Side-chain replacements in a minibinder designed against MoaD

The target was the molybdopterin synthase subunit MoaD from Methanomicrobia.

Target sequence: MMLKFRLFANFREKAGKKEIALDVNGDTVMDAVRALIEAYPGLEPLMLQEGKIKPYVNVLVNGRRAEPSDRVKDGDELAIFPPVSGG

Starting minibinder sequence: EDGEKRAYYLESENGLRITLFLDENGNLRIYLDNGEDMLVFVVDPKDGESVEEIIKTIVEMVEYFSDDLSEEFIEEFVEALKELLQ

This is the structural model for those sequences.
Amino acid sequence: MMLKFRLFANFREKAGKKEIALDVNGDTVMDAVRALIEAYPGLEPLMLQEGKIKPYVNVLVNGRRAEPSDRVKDGDELAIFPPVSGG
Amino acid sequence: EDGEKRAYYLESENGLRITLFLDENGNLRIYLDNGEDMLVFVVDPKDGESVEEIIKTIVEMVEYFSDDLSEEFIEEFVEALKELLQ
């Protein structure tokens, strides 16, 4: 499925883009995040801790807060907000 | 040492409620409530970026979370951020 990503702050700086479109194999928020990291490996230490999304990384699907196990649909937009700690 | 805490409460015309304060560890906690969802940001000001960059980042995220915020509201929010992060 095709998903859009909006990246902010150091996520945007690391990826070099604020908007990214990817074809994702899978249908959960976590699947989408893993696909994003596969395309942009430098994001992994910023987004994940021990294979899980870090506690203060906020993910919105179409402007609504979502959990890693929540489902996404073709054409959804994921906004990913980092914790604001410079790390 | 400094035992006083400041907490700021702001509400925009479109119903966004913001609560922000420094916790006992010096971390800035920001609660955003738009009536449907609530987000919590925790900011560690001692770990990295300038105060100006921190404020810019927070404002970008708040503007994405809530549409149609007035310039006056944003200025009030920035003033509160500056006072807590100084």

All structures and rankings described here were computed predictions, and no affinity was measured.

The first variant, D37E+F65M in the binder, ranked worse than the starting design, which remained the incumbent. Binder D37, on strand 4, had formed a salt bridge with target R64, while F65, on helix 1, had grazed target L60. The variant could not be placed reliably, and neither replacement could be singled out.

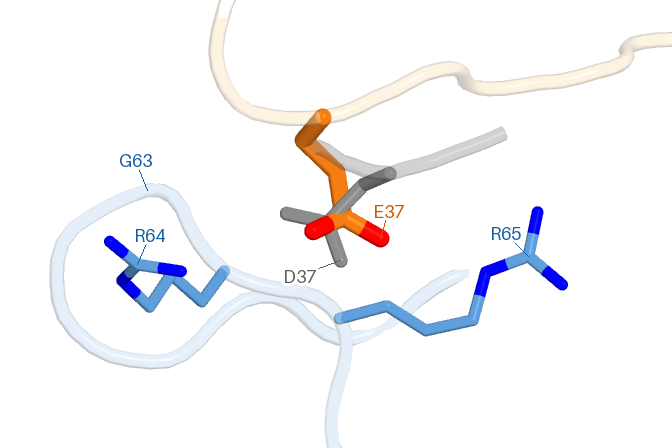
Binder D37E beside target G63, R64 and R65, with the old side chain gray, the new one orange and target residues blue. Throughout, dashed lines are the polar contacts of just the one model drawn; only those that persist from model to model count as bonds in the text.

F41P+D44S+E60R also ranked worse. Binder F41 had packed against target F81, D44 had brushed target V84 and S85, and E60 had paired with target R12. No dependable complex emerged. Proline may have disturbed strand 4, and the new arginine may have repelled target R12.

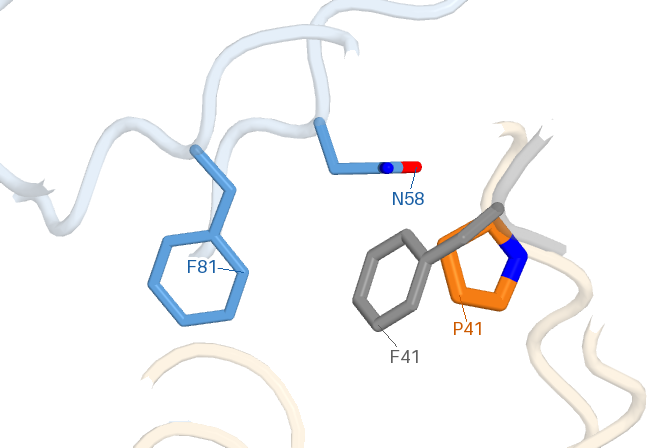
Binder F41P near target N58 and F81, with the variant superimposed on the incumbent's pose.

With L39Y alone, predicted affinity fell. The binder's leucine had rested against target L60, R65 and F81 from strand 4. The variant's placement was uncertain, but a larger, hydroxyl-bearing ring plausibly fitted this patch less well than a compact aliphatic side chain.

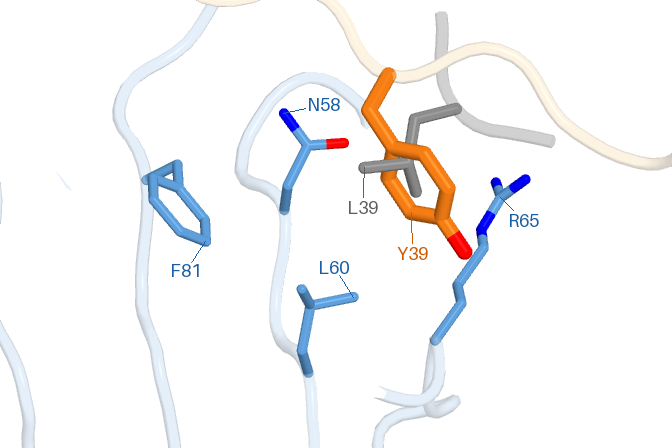
Binder L39Y among target N58, L60, R65 and F81.

The single replacement Y64W ranked worse. Binder Y64, on helix 1, had lain against target R6, F8, L60, A79 and F81. Tryptophan gave no convincing binding mode, suggesting that aromatic character was insufficient and that tyrosine's size or hydroxyl mattered.

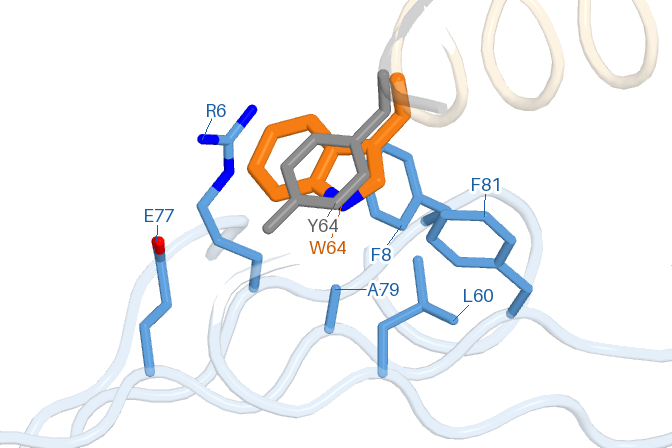
Binder Y64W overlaid on the incumbent's pose, with target R6, F8, L60, E77, A79 and F81.

L20I+M38F+L39I left the ranking essentially unchanged and was not retained. Binder position 20 had no persistent target contact, and position 38 only skimmed target R65 with either side chain. Binder I39 kept target L60 and R65 but exchanged F81 for N58, so another aliphatic residue of the same size appeared tolerable.

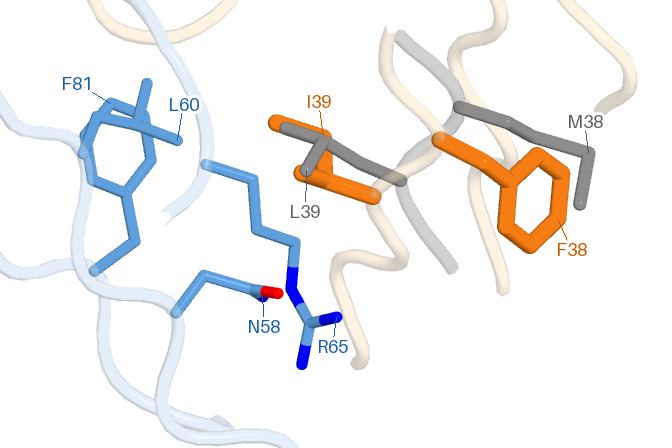
Binder L39I and M38F with target N58, L60, R65 and F81.

L39I+D47Y ranked about level with the starting design, which again stayed in place. Here binder I39 met target N58, L60 and F81. In the binder's loop, Y47 leaned on target S85, where aspartate had only brushed S85 and G86. Binder V42 also gained a backbone hydrogen bond with target V84, without evident net benefit.

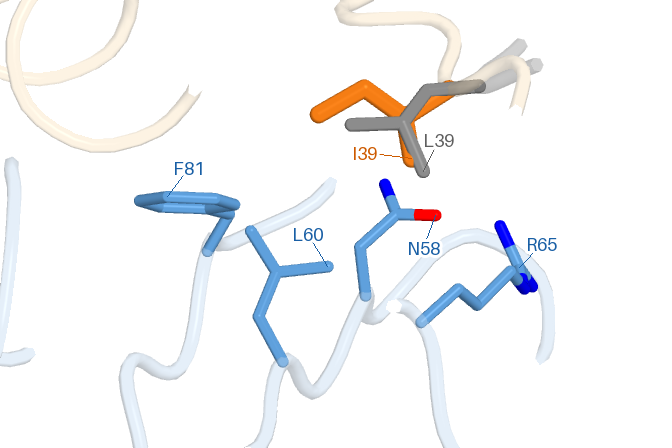
Binder L39I beside target N58, L60, R65 and F81.

For I58R+Y64H, predicted affinity fell, and the starting design was kept. Binder I58 had made no lasting contact with the target, whereas Y64 had covered the patch around target F8 and F81. The variant's position on the target was unresolved. A smaller, more polar histidine may have covered that patch poorly, and arginine may have upset the packing of helix 1 within the binder.

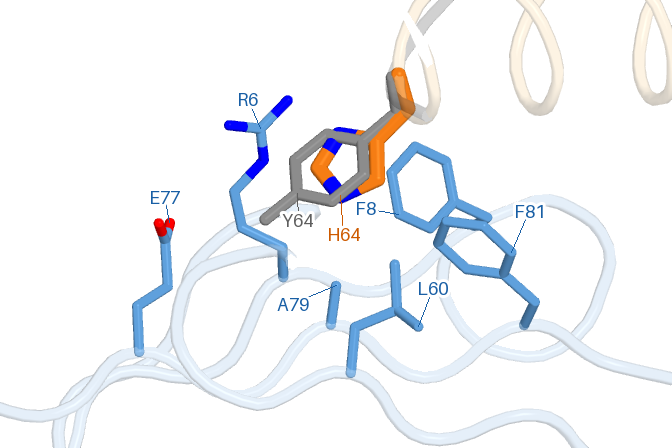
Binder Y64H superimposed on the incumbent's pose, with target R6, F8, L60, E77, A79 and F81.

F41L+D44L+E49L ranked better and became the incumbent. Binder L41 touched target N58 and F81 only lightly, giving up the phenylalanine's packing. However, binder L44 formed backbone hydrogen bonds with target V84 and G86, where aspartate had only glanced off V84 and S85, and the previously unengaged position 49 bonded to the backbone of target S85. Target V84 also gained a backbone bond from binder V42 and packing from binder I54. Removing two loop carboxylates may have helped the main chain settle along the target's C-terminal tail, although no replacement was isolated.

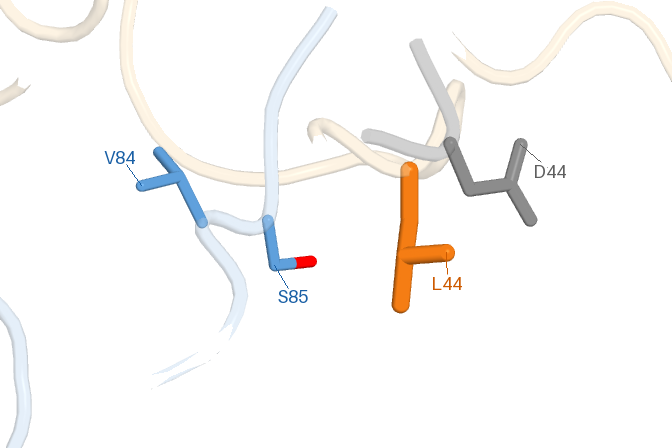
Binder D44L alongside target V84 and S85.

E36N+D37L+Y64V ranked far worse and was discarded. In the incumbent, binder E36 and D37 had both formed salt bridges with target R64, and binder Y64 had supplemented its packing with a hydrogen bond to target E77. No reliable complex was obtained for the variant. Asparagine and leucine offered the arginine no opposing charge, and valine had neither the ring nor the hydroxyl of tyrosine, so two parts of the interface were probably compromised at once.

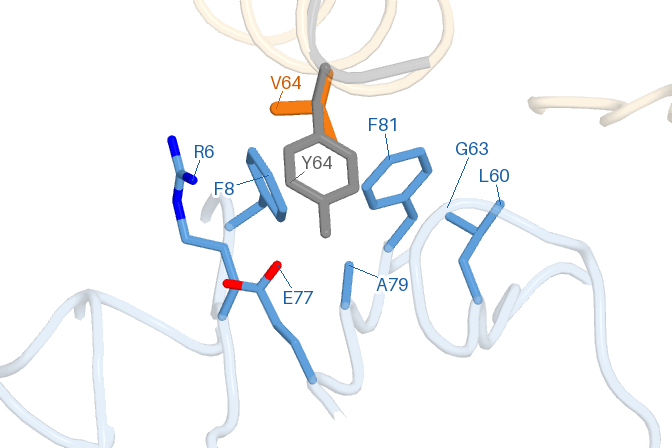
Binder Y64V laid over the incumbent's pose, with target R6, F8, L60, G63, E77, A79 and F81.

With M38R+D47Y+T57H, predicted affinity rose, and all three replacements were carried forward. Binder R38 only grazed target R65, to which M38 had made a hydrogen bond through its backbone. Position 47 traded a faint contact with target S85 for one with G86, and binder H57 rested on target A9 as threonine had. Elsewhere, binder L41 came to pack against target F81, and binder L44 against target S85. Those shifts may have contributed, but the contacts of the replaced residues did not explain the improvement.

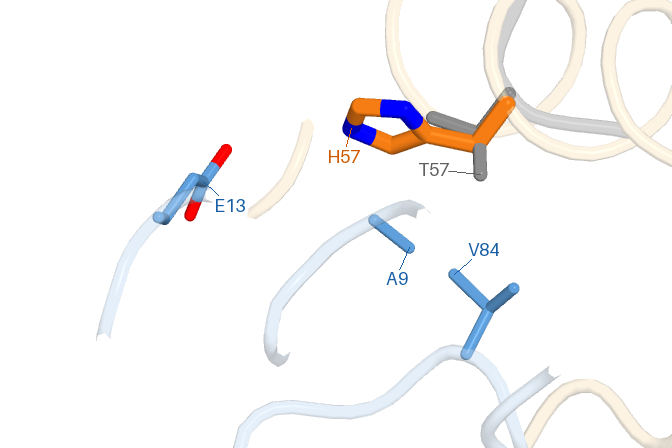
Binder T57H near target A9, E13 and V84.

R29W+D37Q+L49F ranked better and took over as the incumbent. Binder L49 had scarcely reached target V84, whereas F49 lay against target A9, N10 and E13 as well as V84, S85 and G86. The larger ring thus appeared to fill the space between the target's helix and its tail. On strand 3, binder W29 packed against target Y56 in place of the arginine's hydrogen bond, and binder V42 gained contact with target P83. Binder Q37 lost the salt bridge with target R64 but stayed against that residue and hydrogen-bonded to the backbone of target G63 and R65. The added aromatic packing was a plausible source of the gain, though the three replacements were not separated.

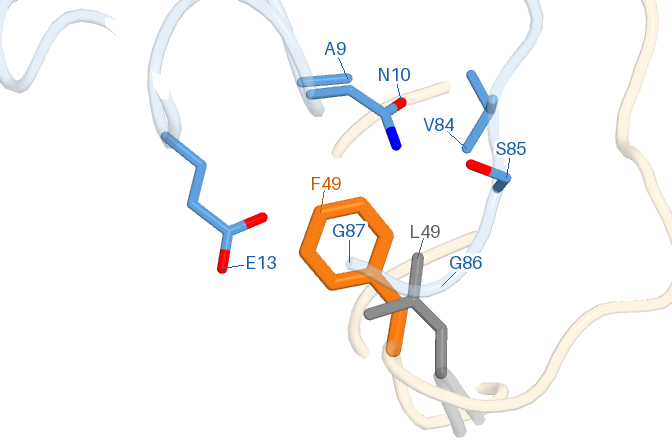
Binder L49F with target A9, N10, E13, V84, S85, G86 and G87.

L44S+E60K+Y64D sent predicted affinity sharply down, leaving the incumbent in place. Binder L44 had packed against target P83 and S85 while bonding to the backbone of V84. Binder E60 had lain on target F8 and paired with R12, and binder Y64 had held its broad patch and its bond to target E77. The variant yielded no trustworthy placement. Lysine would have faced the like charge of target R12, aspartate would have put a carboxylate on a largely nonpolar surface near target E77, and serine would have offered the tail less to pack against.

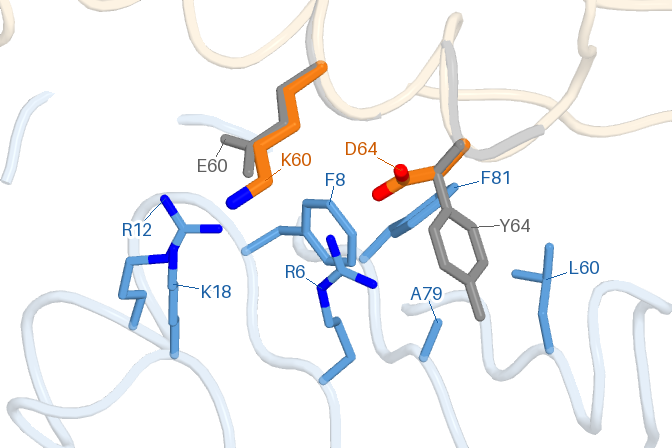
Binder Y64D and E60K overlaid on the incumbent's pose, with target R6, F8, R12, K18, L60, A79 and F81.

Y47P on its own ranked better and was adopted. Neither side chain did much at the interface: tyrosine had skimmed target G86, and proline skimmed S85 and G86. The differences lay in the surrounding loop, where binder L44 gained a backbone hydrogen bond with target G86 while losing its packing on S85, and binder F49 gained backbone bonds with target S85 and G87. Because proline restricts the main chain, it may have held the loop in a shape suited to pairing with the tail, whose glycines offer only backbone to a partner.

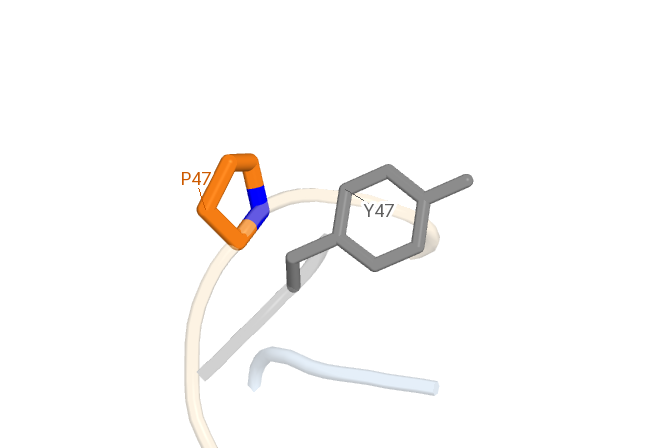
Binder Y47P, with no target residue near enough to be drawn.

P45R+F49N+I54Q ranked worse and was not kept. Binder N49 preserved the backbone bond with target S85 but lost the one with G87, along with the ring's packing against target A9, N10, E13 and V84. Binder V51 also lost contact with target G87. Position 45 remained marginal at target G86, and binder Q54 retained the isoleucine's contacts with target V84 and G86 while adding S85. Loss of the phenylalanine was the most visible explanation, although a more flexible loop or a polar residue against target V84 could also have contributed.

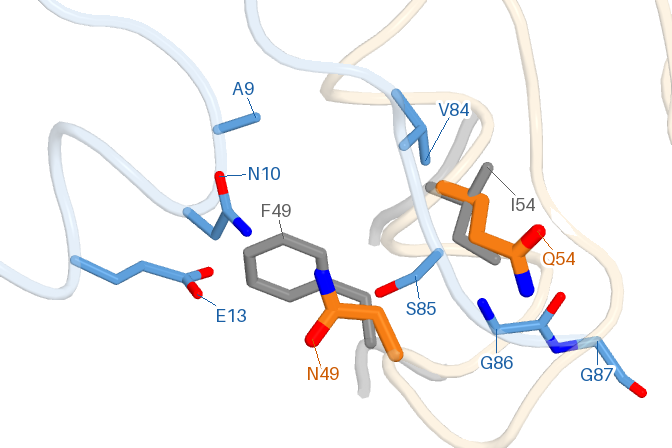
Binder F49N and I54Q with target A9, N10, E13, V84, S85, G86 and G87.

E4R+Q37D raised predicted affinity and gave the next incumbent. Binder position 4 had no persistent target contact before or after. The return to aspartate at position 37 restored the salt bridge with target R64, kept the hydrogen bond to the backbone of R65 and gave up the one to G63. Binder D37 packed against both arginines, and binder F65 settled onto target L60. The recovered charge pairing was the likelier cause, which suggested that the earlier variant containing D37Q had improved despite that replacement, but an indirect effect of E4R could not be excluded.

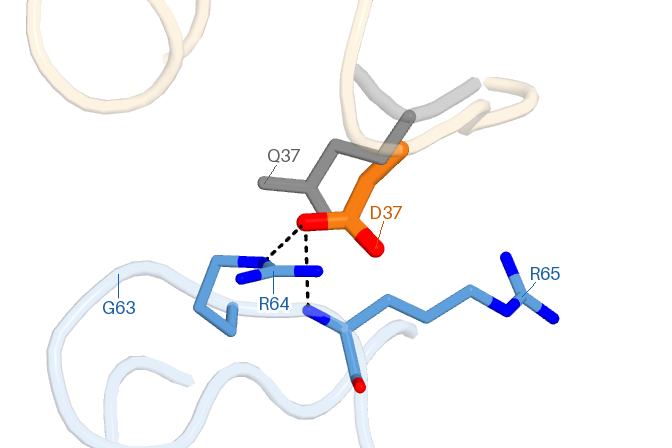
Binder Q37D beside target G63, R64 and R65.

R38E+L39Y ranked far worse and was rejected. Binder E38 merely brushed target R65, to which the backbone of R38 had been hydrogen-bonded. Binder Y39 still met target N58, L60 and F81 but no longer R65, and binder D37 lost its bond to that arginine's backbone. Three consecutive residues of strand 4 thus lost interactions with target R65, even though glutamate offered a complementary charge. Since L39Y had also ranked worse alone, the bulky ring may have displaced the strand, while the share due to R38E remained unknown.

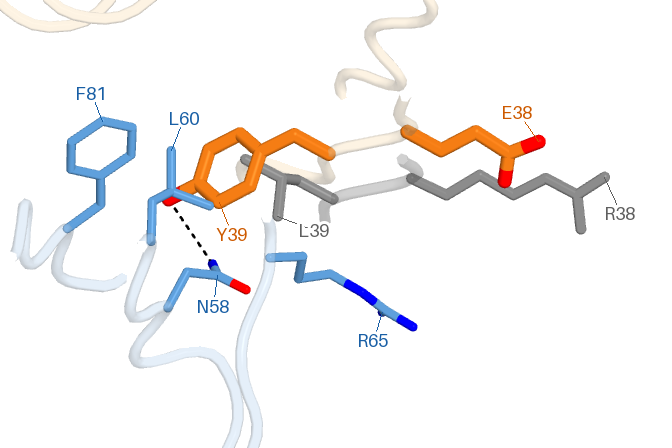
Binder L39Y and R38E with target N58, L60, R65 and F81.

The best design overall was therefore the incumbent established by E4R+Q37D. It differed from the starting design by E4R+R29W+M38R+F41L+D44L+D47P+E49F+T57H, ranked far better than it, and had a confidently predicted interface.

Final minibinder sequence: EDGRKRAYYLESENGLRITLFLDENGNLWIYLDNGEDRLVLVVLPKPGFSVEEIIKHIVEMVEYFSDDLSEEFIEEFVEALKELLQ

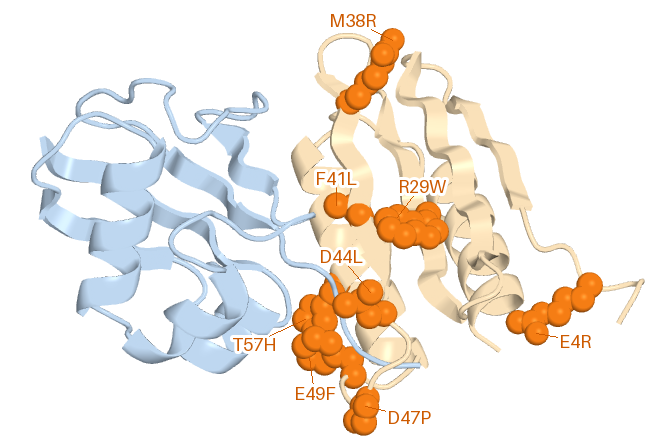
The whole final complex, with the target pale blue, the binder pale orange and side chains that differ from the start as orange spheres.

Taken together, the predictions favored a binder that covered the nonpolar patch around target F8, L60 and F81 with side chains of closely matched size. Tyrosine suited binder position 64, where it also bonded to target E77, and every variant carrying tryptophan, histidine, valine or aspartate there ranked worse. Binder position 39 favored leucine and appeared to accept isoleucine, while binder L41, M61 and F65 completed the cover. At the margins, the predictions favored carboxylates facing arginines, with binder E36 and D37 at target R64 and binder E60 at target R12.

Along the target's tail, the predictions favored backbone pairing, supplied in the final design by binder V42, L44, K46 and F49. Proline at binder position 47 was the only replacement shown to help in isolation. The better-ranked designs also placed an aromatic ring at binder position 49, between the target's helix and tail, and nonpolar side chains at binder positions 29 and 54, against target Y56 and V84 respectively. The features to avoid, judged mostly from combined replacements, were tyrosine at binder position 39, proline within strand 4, a positive charge at position 60, small polar or acidic residues at positions 44 and 49, and loss of the tyrosine at position 64.